User: What surface does my minibinder cover on this alpha/beta hydrolase from Nocardia cyriacigeorgica?

Target: MYFEEFDSPGALSLETAEALHDVAGRYSSTLVITANAHSVHAPLLPLCWEDLGITAGTTVTVTADSGHHPPDIEDRHALGDFVSRFRELTGPSAR

Starting binder: SSEEKIEKIIKKIERILEIARDYIKKVLEEYENSDDEDEDEMMELIYEVIIKARRQIAKLLEEL

Here is the predicted structure of the unmutated complex.
């Protein structure tokens, strides 16, 4: 299991949730996002992104586990790609 | 128009169901391919997505 904790640059939207859904779909890893005491499996973000209540400055934790292409290595790549894309999509230059 | 509103809601429901179906399919495939046969965990994940999809569809229907 790998994880990363960071403050979100900004709020989520349906558009951002769909983009992150697509990133999660590239990997066999189980990606879970946690914020404000709610947890969401990344493929389900378009259905429930509002439950996370993410705005600028919200503490977000993302975990990656059980990836098998290959085991262990995929989880690190999935986590890195997801978090990088998350920050890109919610950051000041996401216009 | 009422017709355009209904069509838009139907397409949103279709997307919701597509996401739920794809997630359930992945969960079932992982259960079948794993030597760790945790059926209770599998059913909990499936139930959770069904509840989330139902909630979103209900919110859309309130717009009618």
């Amino acid at each position: 299991m790998y994880f990363e904790e960071f403050d979100s640059p900004g709020a989520l939207s349906l558009e951002t949730a769909e983009a992150l859904h697509d990133v999660a779909g590239r990997y066999s890893s189980t990606l879970v996002i946690t914020a404000n005491a709610h947890s969401v499996h990344a493929p389900l973000l378009p259905l429930c992104w509002e439950d996370l209540g993410i705005t600028a400055g919200t503490t977000v934790t993302v975990t990656a586990d059980s990836g098998h292409h290959p085991p262990d290595i995929e989880d690190r790549h999935a986590l890195g790609d997801f978090v990088s894309r998350f920050r890109e999509l919610t950051g000041p230059s996401a216009r | 128009s009422s017709e355009e509103k209904i069509e838009k809601i139907i397409k949103k429901i279709e997307r919701i169901l597509e996401i739920a179906r794809d997630y359930i399919k992945k969960v079932l495939e992982e259960y079948e391919n794993s030597d760790d046969e945790d059926e209770d965990e599998m059913m909990e994940l499936i139930y959770e997505v069904i509840i989330k999809a139902r909630r979103q569809i209900a919110k859309l229907l309130e717009e009618l």

Reply: Its two helices cover a mostly helical patch, where the target's Leu44, Pro46, Leu47 and Cys48 form a nonpolar surface bordered by His41 and the acidic Glu18, Glu50 and Asp51. All structures and binding outcomes here are computed predictions, not measurements. Each variant is compared with the baseline, the best design so far.

User: Should I prioritize Asp35Lys when choosing which binders to make?

Reply: There is no particular reason to; predicted binding is about the same. Position 35 lies in the binder's loop and makes no lasting target contact with either charge. The starting design remains the baseline.

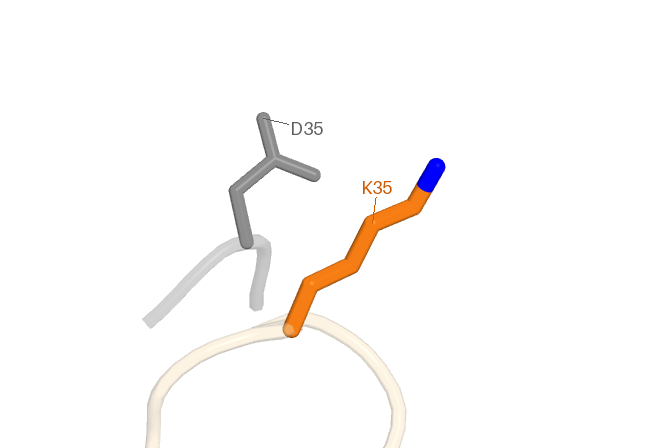
Asp35Lys, with the old side chain gray and the new one orange; target residues, blue in close-ups, are too distant to appear here. These views use one predicted model apiece and draw its polar contacts as dashes; a bond that most other predictions lack is treated as absent in the text.

User: Does Lys26Gln compromise recognition of the target?

Reply: Yes, predicted recognition is badly compromised. Lys26, on the binder's first helix, only grazes the target's Tyr27, Ser28 and Ser29, yet with glutamine the binder has no reliable placement. Lysine's charge or reach may matter, but such light contact doesn't explain so large a loss.

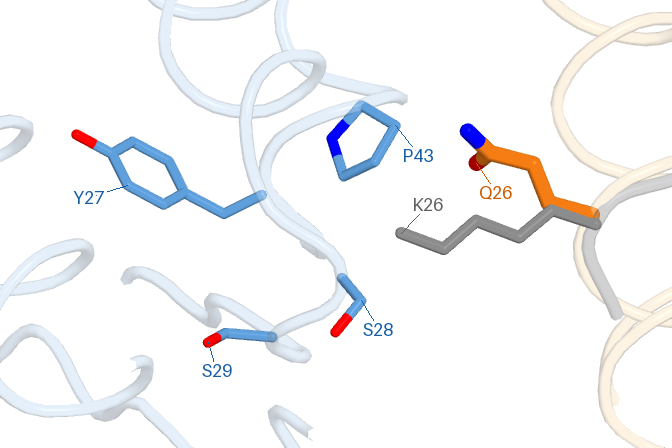
Lys26Gln beside target Tyr27, Ser28, Ser29 and Pro43.

User: Is binding enhanced by the Tyr23Met variant?

Reply: No, it is predicted to be greatly diminished. Tyr23, on the binder's first helix, rests against target His41 and Leu44, whereas the methionine variant gives no convincing complex. A flexible chain probably cannot replace the broad, rigid face of a ring.

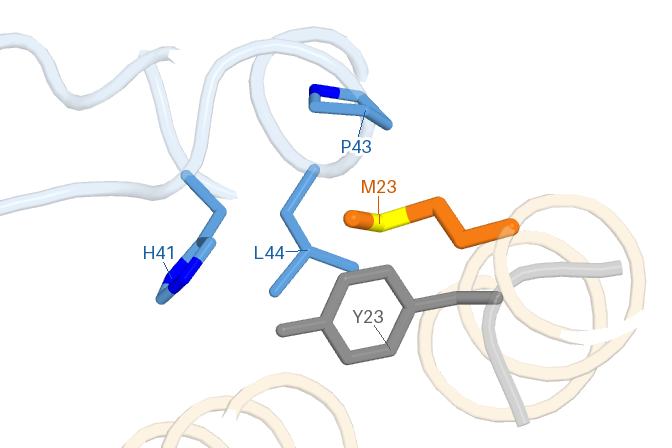
Tyr23Met with target His41, Pro43 and Leu44.

User: Say what Arg55Ala does to the interaction with the target.

Reply: It loosens the modelled interaction severely. Arg55, on the binder's second helix, forms a salt bridge with target Asp51. Alanine has neither the charge nor the length for that, and the binder's placement becomes uncertain, suggesting that the pair helps anchor it.

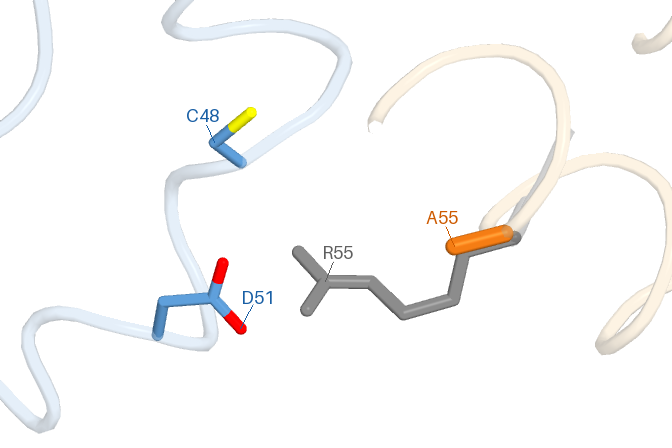
Arg55Ala near target Cys48 and Asp51.

User: Should I prioritize Ile19Leu?

Reply: No, deprioritize it; predicted binding falls sharply. Ile19, on the binder's first helix, sits against target Pro46 and Leu47, and leucine leaves no dependable binding arrangement. The two side chains are equal in size but branch at different carbons, so shape seems to matter here.

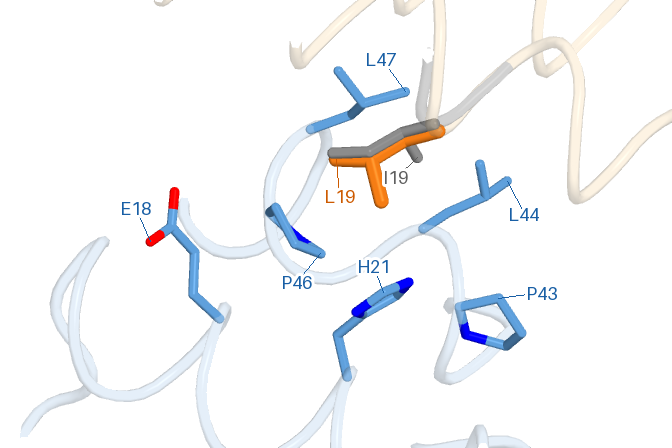
Ile19Leu among target His21, Leu44, Pro46 and Leu47.

User: Does Val49Met compromise recognition?

Reply: Yes, severely, according to the prediction. Val49, on the binder's second helix, meets target Leu44. With methionine, the binder cannot be placed with confidence, perhaps because the longer chain crowds a spot that valine already fills.

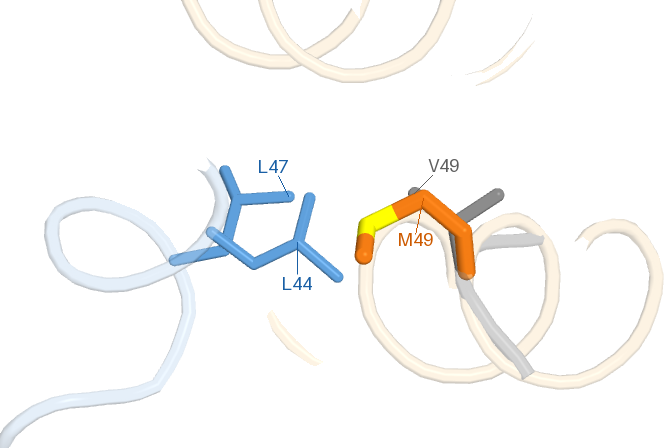
Val49Met laid onto the earlier design's pose, with target Leu44 and Leu47.

User: Is binding to the target enhanced by Tyr23Phe?

Reply: Yes, predicted binding is enhanced. Phenylalanine keeps tyrosine's contacts with target His41 and Leu44 and adds Pro43. Removing the hydroxyl may let the ring settle more closely against this largely nonpolar surface. Tyr23Phe is carried forward into the baseline.

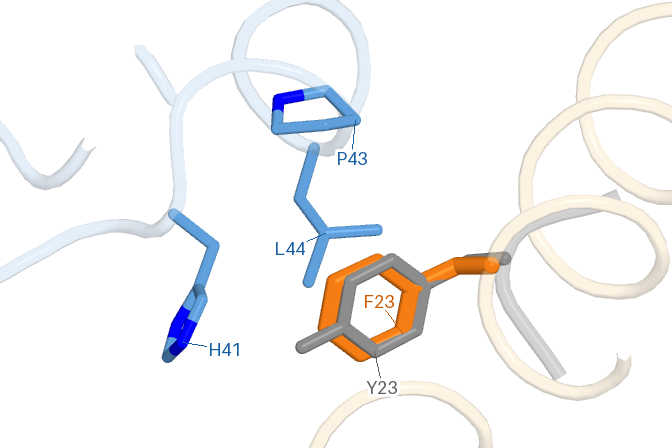
Tyr23Phe with target His41, Pro43 and Leu44.

User: Say what Gln56Phe does to the interaction.

Reply: It is expected to loosen it greatly. Gln56, on the binder's second helix, lies against target Leu47 and hydrogen-bonds to its backbone. Phenylalanine cannot make that bond and only brushes Pro46 and Leu47, so it apparently gives up a polar anchor for very little packing.

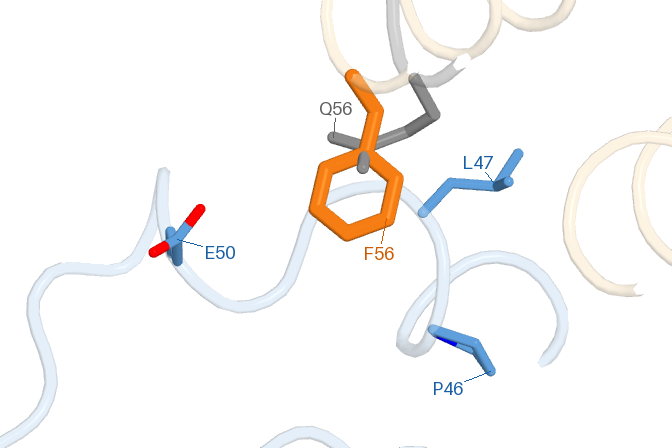
Gln56Phe near target Pro46, Leu47 and Glu50.

User: Should Ile19Ala be a priority to make?

Reply: No; computed binding drops steeply. In the current baseline, the binder's Ile19 nestles among target His21, Leu44, Pro46 and Leu47. Alanine yields no trustworthy complex, probably because a lone methyl group leaves that space unfilled.

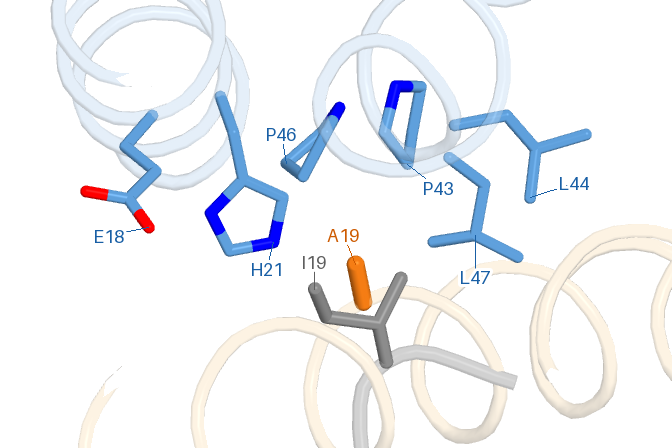
Ile19Ala among target His21, Leu44, Pro46 and Leu47.

User: Does Ile19Val compromise recognition of the target?

Reply: Yes, modelled recognition suffers greatly. Valine still reaches target Leu44, Pro46 and Leu47, but loses isoleucine's contact with His21. It has the same branching with one carbon fewer, which suggests that this site needs isoleucine's length as well as its shape.

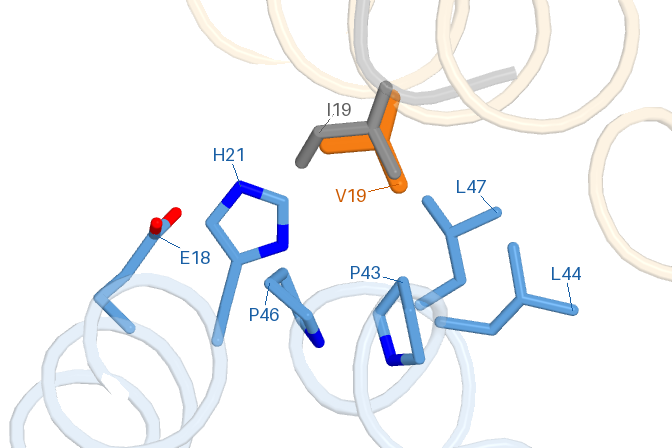
Ile19Val with target His21, Leu44, Pro46 and Leu47.

User: Is binding enhanced by Leu45Ala?

Reply: No, the prediction is for much weaker binding. Leu45, on the binder's second helix, just skims target His41, and alanine has no persistent target contact. That difference hardly explains the loss; leucine may also support the binder's own helix packing.

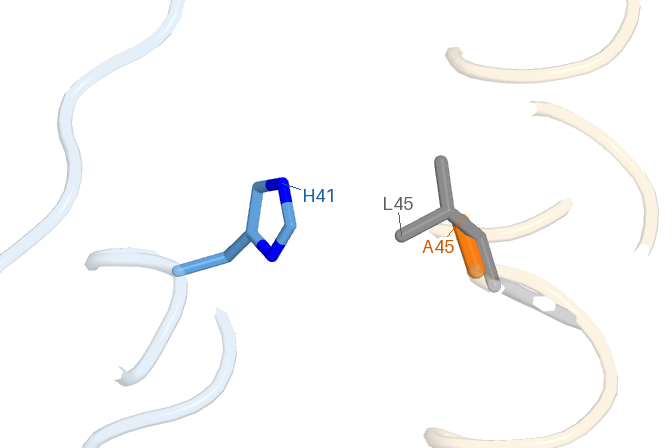
Leu45Ala near target His41.

User: What does Val49Phe do to the interaction?

Reply: It loosens the predicted interaction drastically. Where valine fits against target Leu44, phenylalanine leaves the binder without a well-defined position. Both larger replacements, one flexible and one aromatic, fare badly, so space here is probably limited.

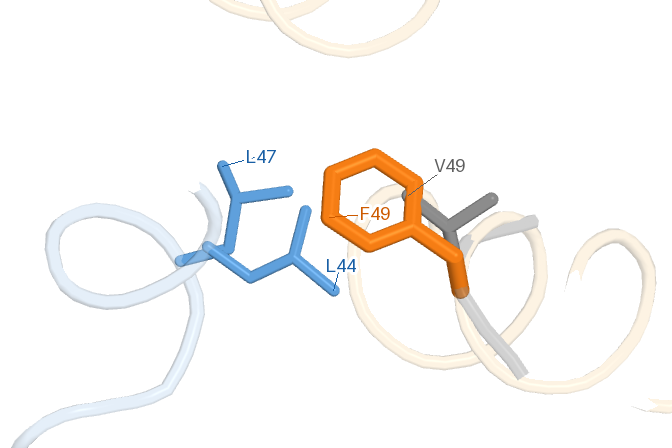
Val49Phe laid onto the earlier design's pose, with target Leu44 and Leu47.

User: Should I prioritize Lys52Leu?

Reply: Yes, prioritize it; predicted binding rises. Lys52, on the binder's second helix, leans on target Cys48 without forming a salt bridge to the target. Leucine contacts both Cys48 and Leu47, and the binder's Arg55 gains a hydrogen bond to the Leu47 backbone. A branched hydrocarbon plausibly suits this nonpolar patch better than a charged chain. Lys52Leu joins Tyr23Phe in the baseline.

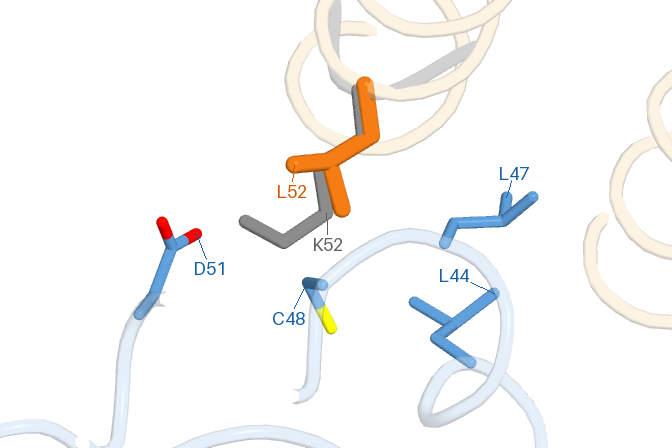
Lys52Leu with target Leu44, Leu47, Cys48 and Asp51.

User: Does Glu62Ala compromise recognition?

Reply: No, computed recognition is essentially unaffected. Position 62 is near the end of the binder's second helix, where neither side chain consistently touches the target. The baseline keeps glutamate.

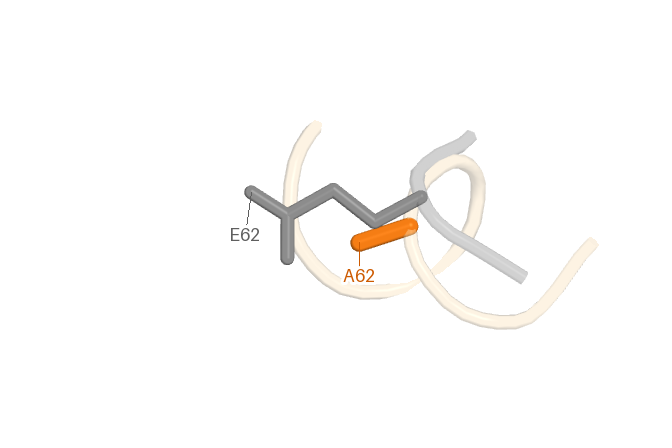
Glu62Ala, with no target residue close enough to be drawn.

User: Is binding enhanced by Asp35Lys on this baseline?

Reply: No, it is predicted to be essentially unaltered. As before, neither aspartate nor lysine engages the target from the binder's loop, and the mutation is not kept.

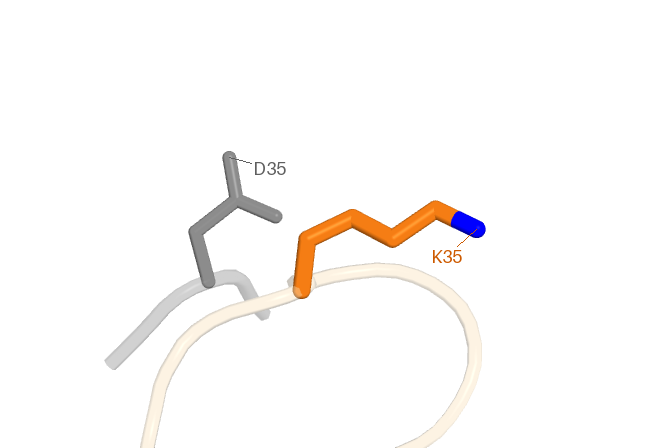
Asp35Lys, with no target residue near enough to show.

User: Say what Lys26Arg does to the interaction.

Reply: Nothing notable; the modelled interaction holds. In this baseline, the binder's Lys26 hydrogen-bonds to the backbone of target Ser29. Arginine bonds to the backbones of Tyr27, Ser28 and Ser29 and rests against Ser28, but the binder's Arg55 loses its bond to target Leu47. The gains and loss may offset each other, and lysine stays.

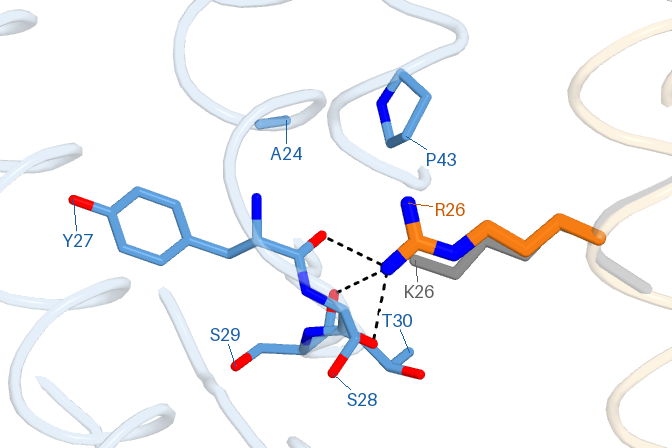
Lys26Arg beside target Tyr27, Ser28 and Ser29.

User: Should I prioritize Phe23Lys?

Reply: No, deprioritize it; expected binding falls a long way. The binder's Phe23 covers target His41, Pro43 and Leu44, while the lysine variant has no reliable docking arrangement. As with methionine, losing the ring is a likely cause, and burying a charge could add to the cost.

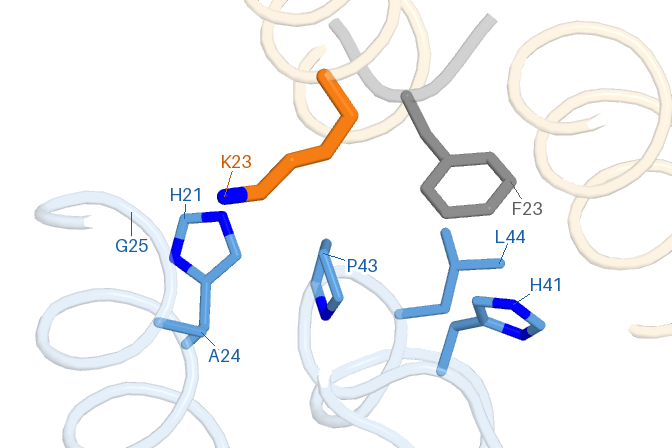
Phe23Lys with target His21, His41, Pro43 and Leu44.

User: Does Gln56Arg compromise recognition of the target?

Reply: No, predicted recognition is about the same. Arginine stays against target Leu47 and trades glutamine's backbone hydrogen bond for a salt bridge with target Glu50, while the binder's Arg55 also loses its bond to Leu47. The new charge pair may provide compensation that phenylalanine cannot. The baseline keeps glutamine.

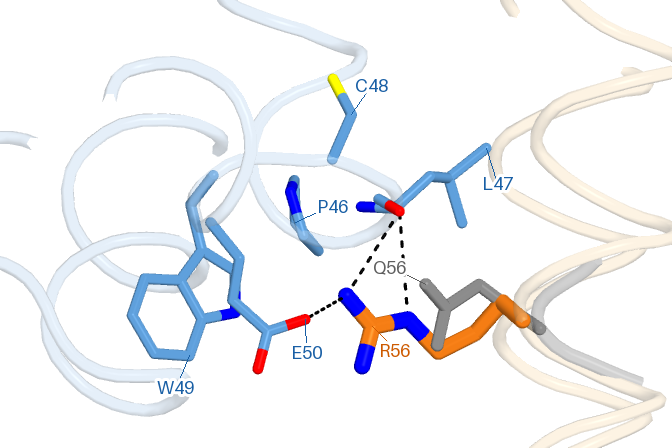
Gln56Arg near target Pro46, Leu47 and Glu50.

User: Is binding enhanced by the Ala53Met variant?

Reply: No, computed binding is essentially unaltered. Although position 53 neighbours interface residues on the binder's second helix, neither side chain holds a contact with the target. The bond from binder Arg55 to the backbone of target Leu47 disappears here too, suggesting that it is dispensable. Alanine stays.

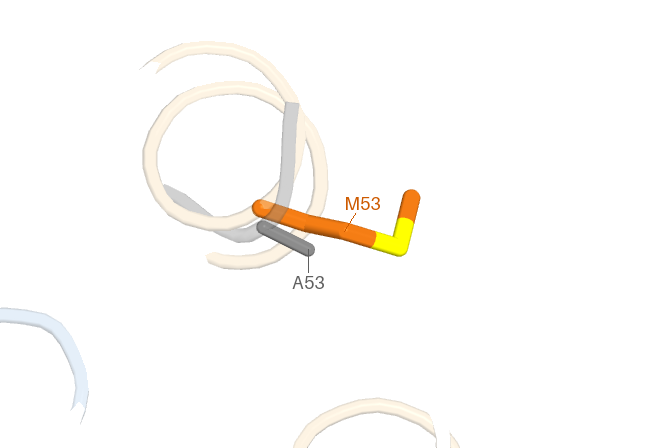
Ala53Met, with no target residue close enough to appear.

User: Which design is best overall?

Reply: The Tyr23Phe/Lys52Leu variant, which is predicted to bind far better than the starting design and has a confidently modelled interface.

Its sequence: SSEEKIEKIIKKIERILEIARDFIKKVLEEYENSDDEDEDEMMELIYEVIILARRQIAKLLEEL

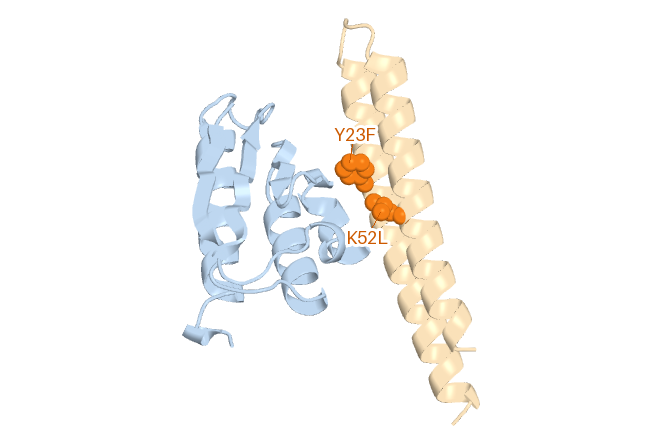
The whole final complex, with the target pale blue, the binder pale orange and the Tyr23Phe/Lys52Leu side chains as orange spheres.

User: What does this target want from a binder?

Reply: The predictions favor closely fitted nonpolar side chains over the target's Pro43, Leu44, Pro46, Leu47 and Cys48. On the binder, that means isoleucine at 19, phenylalanine at 23, a compact valine at 49 and leucine at 52. The binder's Ile16 also covers target Leu47, though no variant tests it, and its Leu45 is worth keeping despite little direct contact.

Around that centre, they favor polar partners: binder Arg55 for target Asp51, lysine or arginine at 26 for the target's loop backbone around Ser29, and at 56 either glutamine for the backbone of target Leu47 or arginine for target Glu50. The binder's Arg15 and Lys59 pair with target Glu18 and Glu50 respectively, but their contributions are untested.

Mutations at binder positions 35, 53 and 62, which lack lasting target contacts, bring no predicted gain. The predictions argue against shortening or reshaping the side chain at 19, removing the ring at 23, trimming 45, enlarging 49, losing the long, positive side chains at 26 and 55, or putting phenylalanine at 56.